Interviewer: The target is the bacterial flagellar protein FlgN.

Target sequence: MTSSDPASAELHELLSRELDLMDQLADVMQRKQRLLVASSTAGLAELSHQEEELAQRLARLERQRIALVARQHGLDPQDAARLSAAESSGDAQLDELAGGMRLRIDELQQLQDDNRVLTERLVEYGELVLRLVTQGEGQPGYNSHGRPAEGSRRELLNCRV

Starting binder: MKSEEYALKIAEDFFQATKEVFKNIGDEEKFNKALKRVEEIIKEVLKEIKKVGNNEEDRELLIKFLAGLLIMYIIFVNQALTSRRMEELEKFSE

Structure prediction before any mutation:
């Protein structure tokens, strides 16, 4: 609005697209978290695939932004990557977008940490189920019943993810 | 070794290697080594399917097992990769 500089407009566009992707990624991570909390694997692979696709698109936009900042300041891309968007712009409108990015990065990092812990529990659960099934063939009376409701080893090996 | 017994042994190896991937998220060299091991385990199942291809029951079992491993690989490994990518975003939050 107050800036009509072509370089400032290009940075504004890249930041806006990054913010949109961050919102989409947060939504996918939240949906994935709900499945992980419920110990449900139905649809988890699809959400994980969507998560990876969004993360790749975000990384590509981030590289484009770093290249733009490098051109604006005459820096190598590595040096430009160390500048915050607020430090590189000087534009109040861009400063607002950069503040929005900081908030979303904090949210994504918290969601990722929570989902990582929940995923690690799922790995441990799968390993535990595997050990219980292999012990159940010559069963020593573990936890009363011995065999999961899933039935045979063949059904376990067809694992639902 | 029977295909069912083979699959259970491979599943154990897969879970152990996956745990090493998560343990080493912060160490790029060890992370990549653990990830390579997960991928090698999956490749071994492909080789086993070729070896038992004239036994339709065993082949069908191993194909379904491979599909399960691939689904788990997507879920587990993508989460670990995302964890490493979020560490890169921390540099911009400061």
């Amino acid at each position: 609005m107050t800036s009509s500089d072509p370089a400032s407009a290009e940075l504004h566009e890249l930041l806006s697209r990054e913010l949109d992707l961050m919102d989409q990624l947060a939504d996918v991570m939240q949906r994935k978290q709900r499945l992980l909390v419920a110990s449900s694997t139905a649809g988890l692979a699809e959400l994980s695939h969507q998560e990876e696709e969004l993360a790749q698109r975000l990384a590509r936009l981030e590289r484009q932004r770093i290249a733009l900042v490098a051109r604006q300041h005459g820096l190598d891309p590595q040096d430009a990557a160390r500048l915050s968007a607020a430090e590189s712009s000087g534009d109040a409108q861009l400063d607002e977008l950069a503040g929005g990015m900081r908030l979303r990065i904090d949210e994504l990092q918290q969601l990722q940490d929570d989902n990582r812990v929940l995923t690690e529990r799922l790995v441990e659960y799968g390993e535990l189920v595997l050990r219980l099934v292999t012990q159940g063939e010559g069963q020593p009376g573990y936890n009363s019943h011995g065999r999961p409701a899933e039935g045979s080893r063949r059904e376990l090996l067809n694992c639902r993810v | 070794m029977k295909s069912e017994e083979y699959a259970l042994k491979i599943a154990e190896d897969f879970f152990q290697a996956t745990k090493e991937v998560f343990k080493n998220i912060g160490d790029e060299e060890k992370f990549n080594k653990a990830l390579k091991r997960v991928e090698e385990i999956i490749k071994e199942v492909l080789k086993e399917i070729k070896k038992v291809g004239n036994n339709e029951e065993d082949r069908e079992l191993l194909i379904k097992f491979l599909a399960g491993l691939l689904i788990m690989y997507i879920i587990f490994v993508n989460q670990a990769l995302t964890s490493r990518r979020m560490e890169e975003l921390e540099k911009f939050s400061e």

Designer: Every structure and every effect of a sequence change discussed here comes from computation, not measurement.

Interviewer: How does the binder variant with F22Q and E94Q fare in the prediction?

Designer: Worse than the starting design, which stays the parent. F22, in the binder's first helix, rests against target R116 and E120, while E94, at its tail, only grazes target R102. The variant cannot be placed reliably on the target. Trading a broad ring for a polar amide may cost packing, but the two mutations aren't separated.

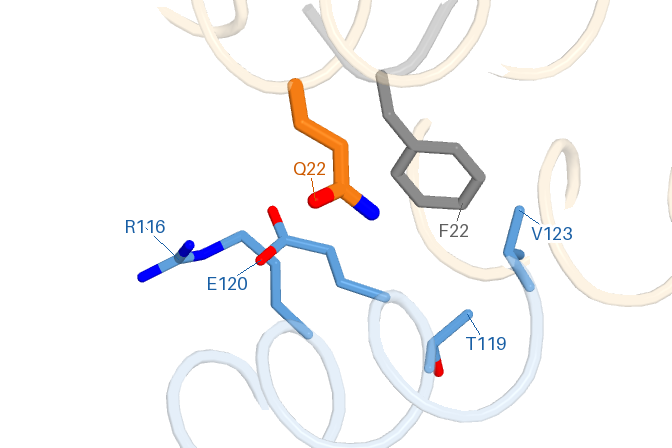
F22Q near target R116, T119, E120 and V123, with the old side chain gray, the new one orange and target residues blue. These views use one predicted model apiece and draw its polar contacts as dashes; the text follows the consensus of the predictions, so the two can differ.

Interviewer: Does Q79F compromise predicted binding?

Designer: Yes, severely, so the parent stays. Q79, in the binder's third helix, hydrogen-bonds to target K32 and lies against N115, R116 and T119. With phenylalanine, no dependable complex emerges. The ring is bulkier and cannot make that hydrogen bond, which probably suits this polar site poorly.

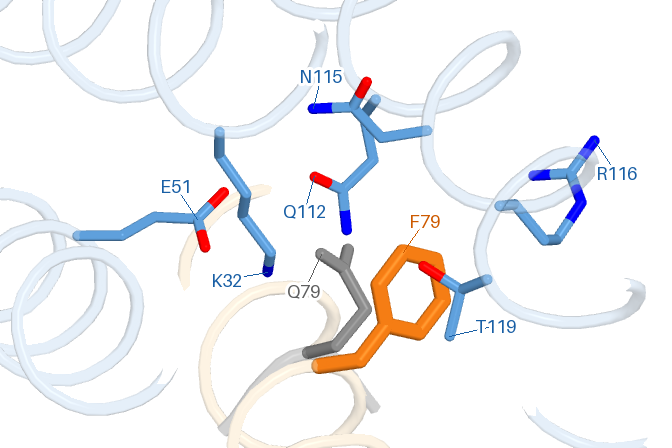
Q79F with target K32, E51, Q112, N115, R116 and T119.

Interviewer: Is E12K with L81K a predicted upgrade or a downgrade?

Designer: An upgrade, and the new parent. Binder position 12 only brushes target L130, before and after. L81 has no lasting contact, whereas K81 just reaches target E52, a favorable charge pairing in principle. Binder Q79 also gains hydrogen bonds to target Q112 and T119. The mutated residues touch too little to explain the gain directly.

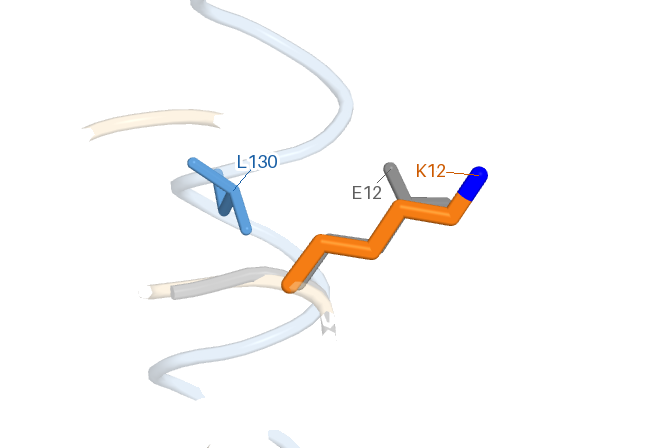
E12K beside target L130.

Interviewer: Is F76M with E94Q expected to improve binding, or is it a liability?

Designer: A serious liability, so neither is kept. F76, in the third helix, sits on target T119 and V123, while binder E94 merely skims target R82. The variant's position becomes uncertain. Flexible methionine may cover that patch less well than a rigid ring, though E94Q appears in both this setback and an earlier one.

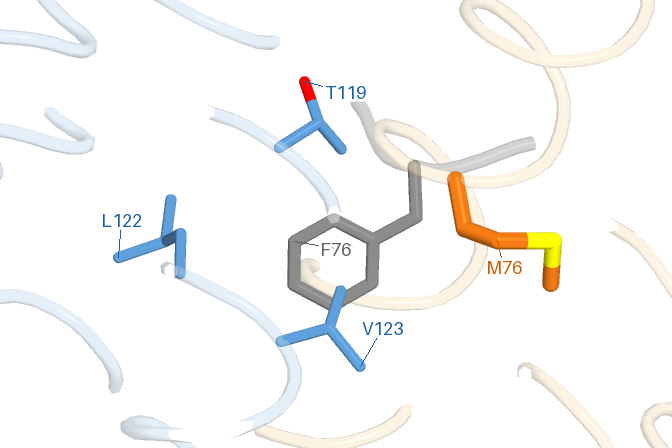
F76M with target T119, L122 and V123.

Interviewer: Do E4H, K19R, L61F and F92L together weaken the modelled interaction?

Designer: Yes, greatly, and all are discarded. In the binder's first helix, E4 forms a salt bridge with target R154, and K19 pairs with target E124 and E127. In the third, L61 meets target L157, and F92 lightly touches the area around target E62 and A81. The variant has no convincing placement. Histidine gives up E4's negative charge, while arginine keeps K19's positive one, but the cause can't be singled out.

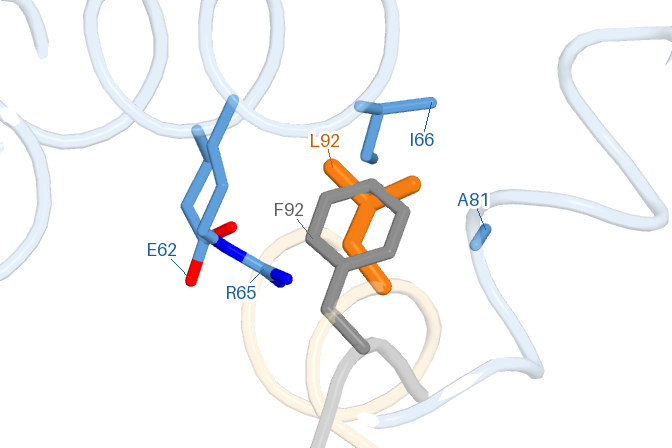
F92L with target E62, R65, I66 and A81.

Interviewer: How does the variant with L8Y, G68A, I71E and S93F compare with the parent?

Designer: It is predicted to fare better and becomes the parent. In the first helix, L8 touches target L130, T134 and L157. Tyrosine trades L157 for V133, E137, R153 and L156, with a hydrogen bond to R153. Near the binder's end, S93 hardly reaches target I105, whereas F93 lies against E62, M101 and I105 and makes a backbone hydrogen bond to R102.

Binder position 71 swaps packing on target V161 for a salt bridge with R160, and position 68 remains marginal. Binder Q79 and S83 lose some contacts. The larger rings plausibly bury more surface, but the credit belongs to the group.

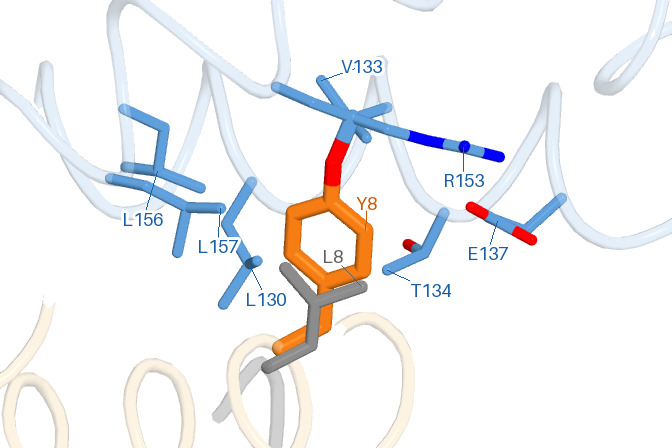
L8Y with target L130, V133, T134, E137, R153, L156 and L157.

Interviewer: Do F76N, E87H and F92I compromise binding in the model?

Designer: Yes, badly, and the parent is unchanged. Along the third helix, F76 covers target T119, L122 and V123, E87 grazes Q109, and F92 meets I66 and A81. No trustworthy arrangement remains. Small, polar asparagine seems a poor match for the largely hydrophobic patch under F76, although it doesn't act alone.

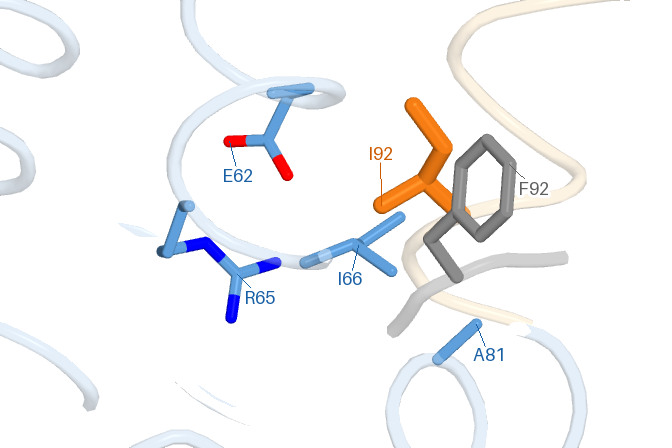
F92I with target E62, R65, I66 and A81.

Interviewer: Is the variant with F15Q, K19N and L89Y an upgrade or a downgrade?

Designer: A steep predicted downgrade, so it is dropped. Binder F15 lies over target G126 and E127, K19 makes a salt bridge with E127, and L89 contacts E62 and I105. Again, the complex is too uncertain to read. A glycine leaves room for a ring to lie close to the target helix, and this variant removes that ring along with the neighboring charge. Tyrosine at binder position 89 might also crowd its site.

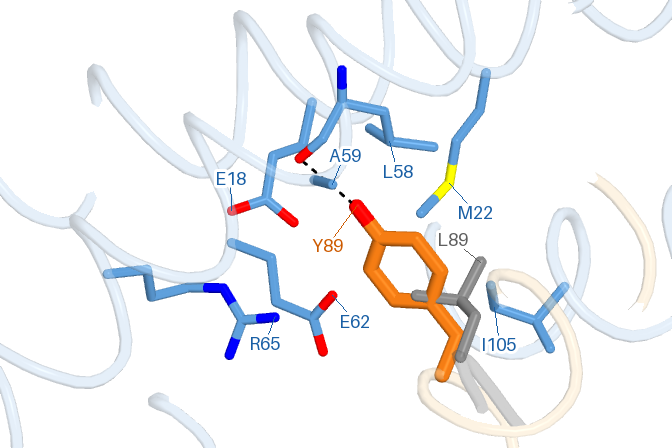
L89Y with target E18, M22, L58, A59, E62, R65 and I105.

Interviewer: Do Y8L and F65H improve predicted binding, or are they a liability?

Designer: A liability, so the parent stands. Back as leucine, binder position 8 touches only target T134 and L157 and loses the hydrogen bond to R153. F65, in the third helix, leans on target L157, but the more polar histidine finds no lasting partner. Binder M86 also loses its backbone bond to target Q109, though F15 and F92 gain some packing. Both mutations reduce hydrophobic coverage, so either could be responsible.

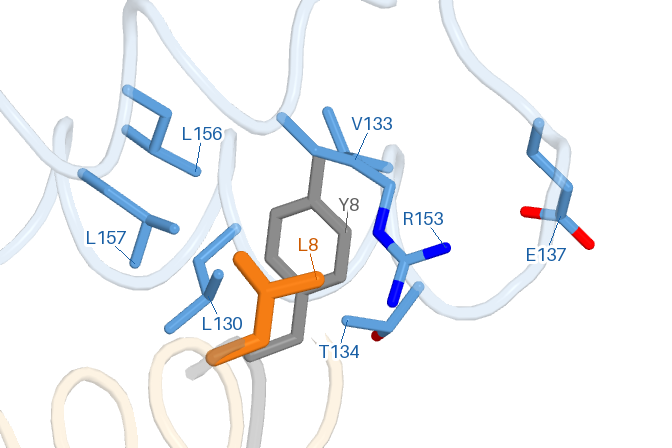
Y8L with target L130, V133, T134, E137, R153, L156 and L157.

Interviewer: Do F22L, K81R, S83G and M86V weaken the computed interaction?

Designer: Yes, and none is carried forward. Leucine at binder position 22 keeps target T119 and E120 but loses R116. In the third helix, glycine removes S83's hydrogen bond to target Q112, and valine keeps M86's contact with L108 but loses Q112 and the backbone bond to Q109. Position 81 grazes target E52 either way. The shorter side chains probably give up more than scattered gains elsewhere recover.

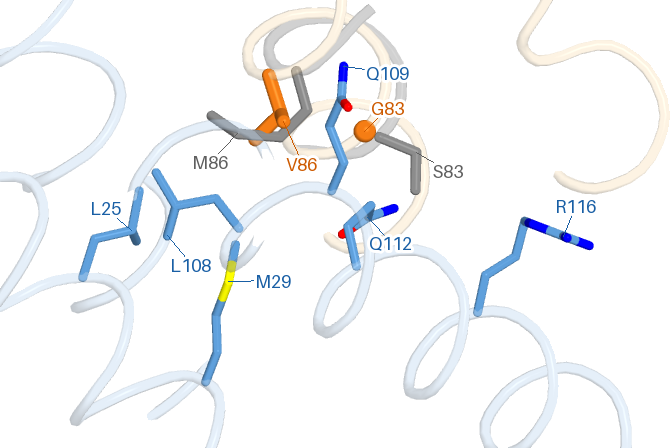
M86V and S83G with target L25, M29, L108, Q109, Q112 and R116.

Interviewer: How does the variant with I74V and I75T fare?

Designer: Far worse in the prediction, so both isoleucines stay. In the third helix, I74 contacts target A45 and H49, while valine reaches only A45. I75 covers target L44 and A45, while threonine reaches only L44. Both replacements are smaller, and threonine brings a hydroxyl to a nonpolar patch, a plausible cost.

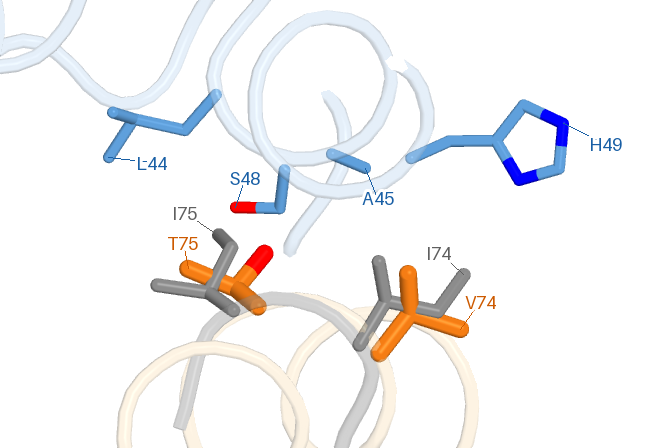
I75T and I74V with target L44, A45, S48 and H49.

Interviewer: Do G53A, I74P and L89I compromise predicted binding?

Designer: No, they improve it and give the new parent. Position 53, in the binder's second helix, has no stable target contact before or after. P74 keeps target A45 and loses H49, just as valine does. That suggests H49 is dispensable and casts more suspicion on I75T in the previous variant.

Isoleucine at binder position 89 shifts from target E62 and I105 to hydrophobic L58 and A59. Binder F15 gains target L130, K19 gains V123, and T82 adds a backbone hydrogen bond to E52. The helices may sit better, but no mutation is isolated.

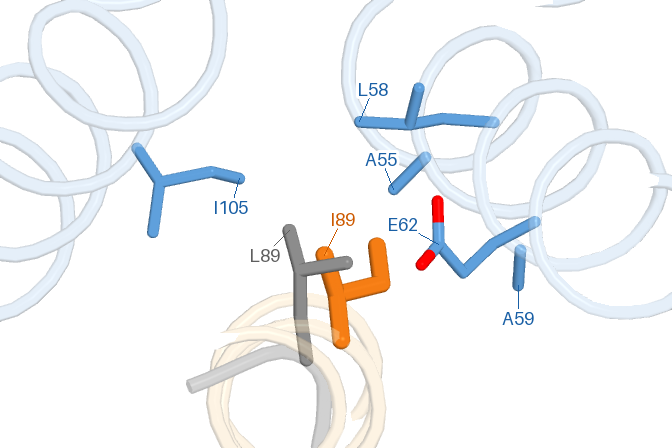
L89I with target A55, L58, A59, E62 and I105.

Interviewer: Is the variant with L62F, E90D and F93L an upgrade or a downgrade?

Designer: A large predicted downgrade, and we keep the parent. Binder position 62 has no consistent target contact in either form, and position 90 touches target Q109 in both. F93 spans target E62, M101 and I105, whereas leucine retains only I105. Losing the ring's reach is the visible cost, though L62F could also disturb the binder's own fold.

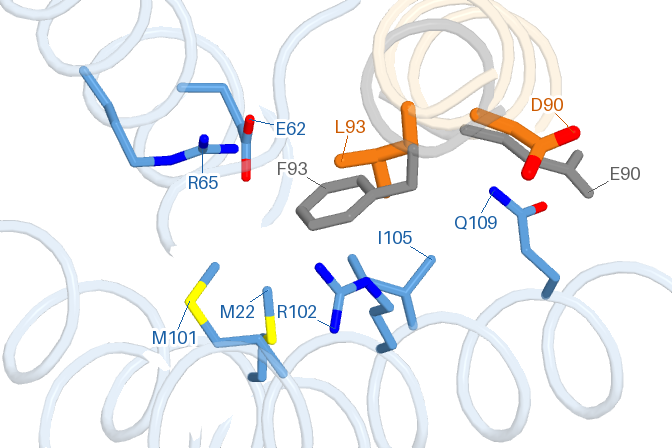
F93L and E90D with target M22, E62, R65, M101, R102, I105 and Q109.

Interviewer: Does K23R improve binding, or is it a liability?

Designer: Neither. It is predicted to be about neutral, and lysine stays. This first-helix position keeps its positive charge, and neither side chain holds a contact with the target.

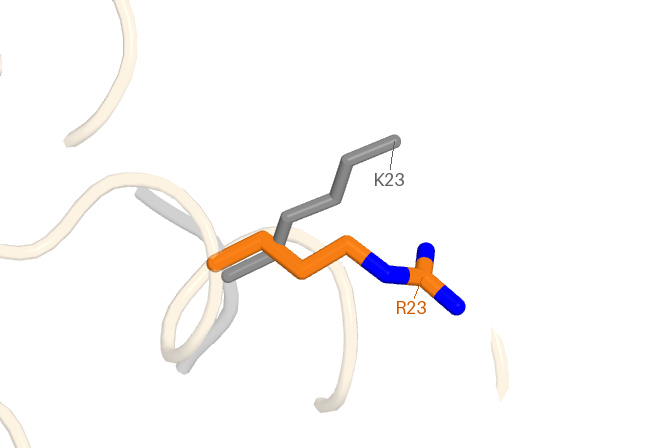
K23R, with no target residue close enough to be drawn.

Interviewer: Does R85F weaken the modelled interaction?

Designer: Yes, sharply, so arginine remains. R85, in the third helix, lies along target E52, A55 and Q56 and forms a salt bridge with E52. Phenylalanine retains only A55. Binder K81 and T82 also lose their contacts with target E52, and I75 loses A45. Arginine's charge and reach seem to hold this whole stretch in place.

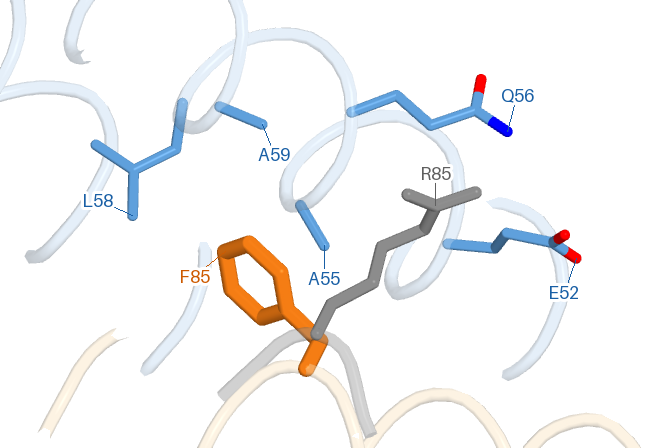
R85F with target E52, A55, Q56, L58 and A59.

Interviewer: How does the F92N variant fare against the parent?

Designer: Better in the prediction, so it is kept. Near the binder's end, F92 rests on target E62 and I66. Asparagine instead hydrogen-bonds to E62 and touches A81, while binder F65 and I89 pick up target L157 and E62, respectively. An amide can donate a bond to glutamate, which phenylalanine, leucine and isoleucine side chains cannot. The earlier setbacks involving this position therefore don't show that it needs a ring.

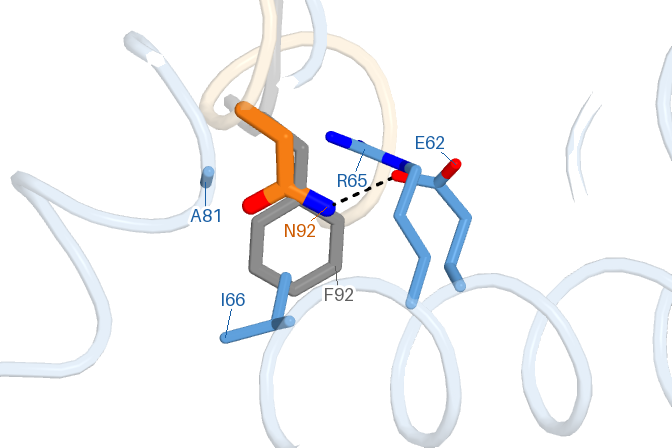
F92N with target E62, R65, I66 and A81.

Interviewer: Which design is best overall?

Designer: That F92N variant, which also carries L8Y, E12K, G53A, G68A, I71E, I74P, L81K, L89I and S93F. Its interface is modelled with confidence, and it is predicted to bind far better than the starting design.

Final binder: MKSEEYAYKIAKDFFQATKEVFKNIGDEEKFNKALKRVEEIIKEVLKEIKKVANNEEDRELLIKFLAALLEMYPIFVNQAKTSRRMEEIEKNFE

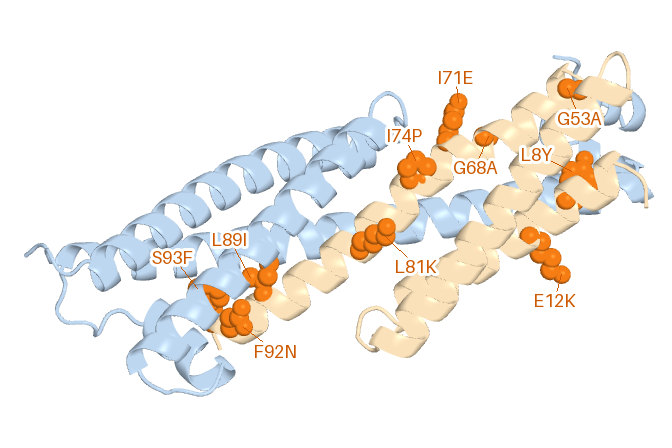
The final complex, with the target pale blue, the binder pale orange and side chains that differ from the start as orange spheres.

Interviewer: What does this target want from a binder?

Designer: The predictions favor broad hydrophobic coverage combined with well-placed polar groups. On the binder's first helix, that means aromatic Y8, F15 and F22 along the target stretch from R116 to T134, with K19 facing target E127. On the third, it means nonpolar F65 at target L157, I75 at L44 and A45, F76 at L122 and V123, M86 at L108, I89 at L58 and A59, and F93 at M101 and I105. These preferences mostly rest on grouped mutations, so they are tentative.

The clearest evidence is for polar binder residues: Q79 hydrogen-bonding to target K32, positively charged R85 paired with target E52, and N92 bonding to target E62. The predictions favor avoiding phenylalanine at those positions, and avoiding smaller or more polar replacements for the aromatic anchors and I75.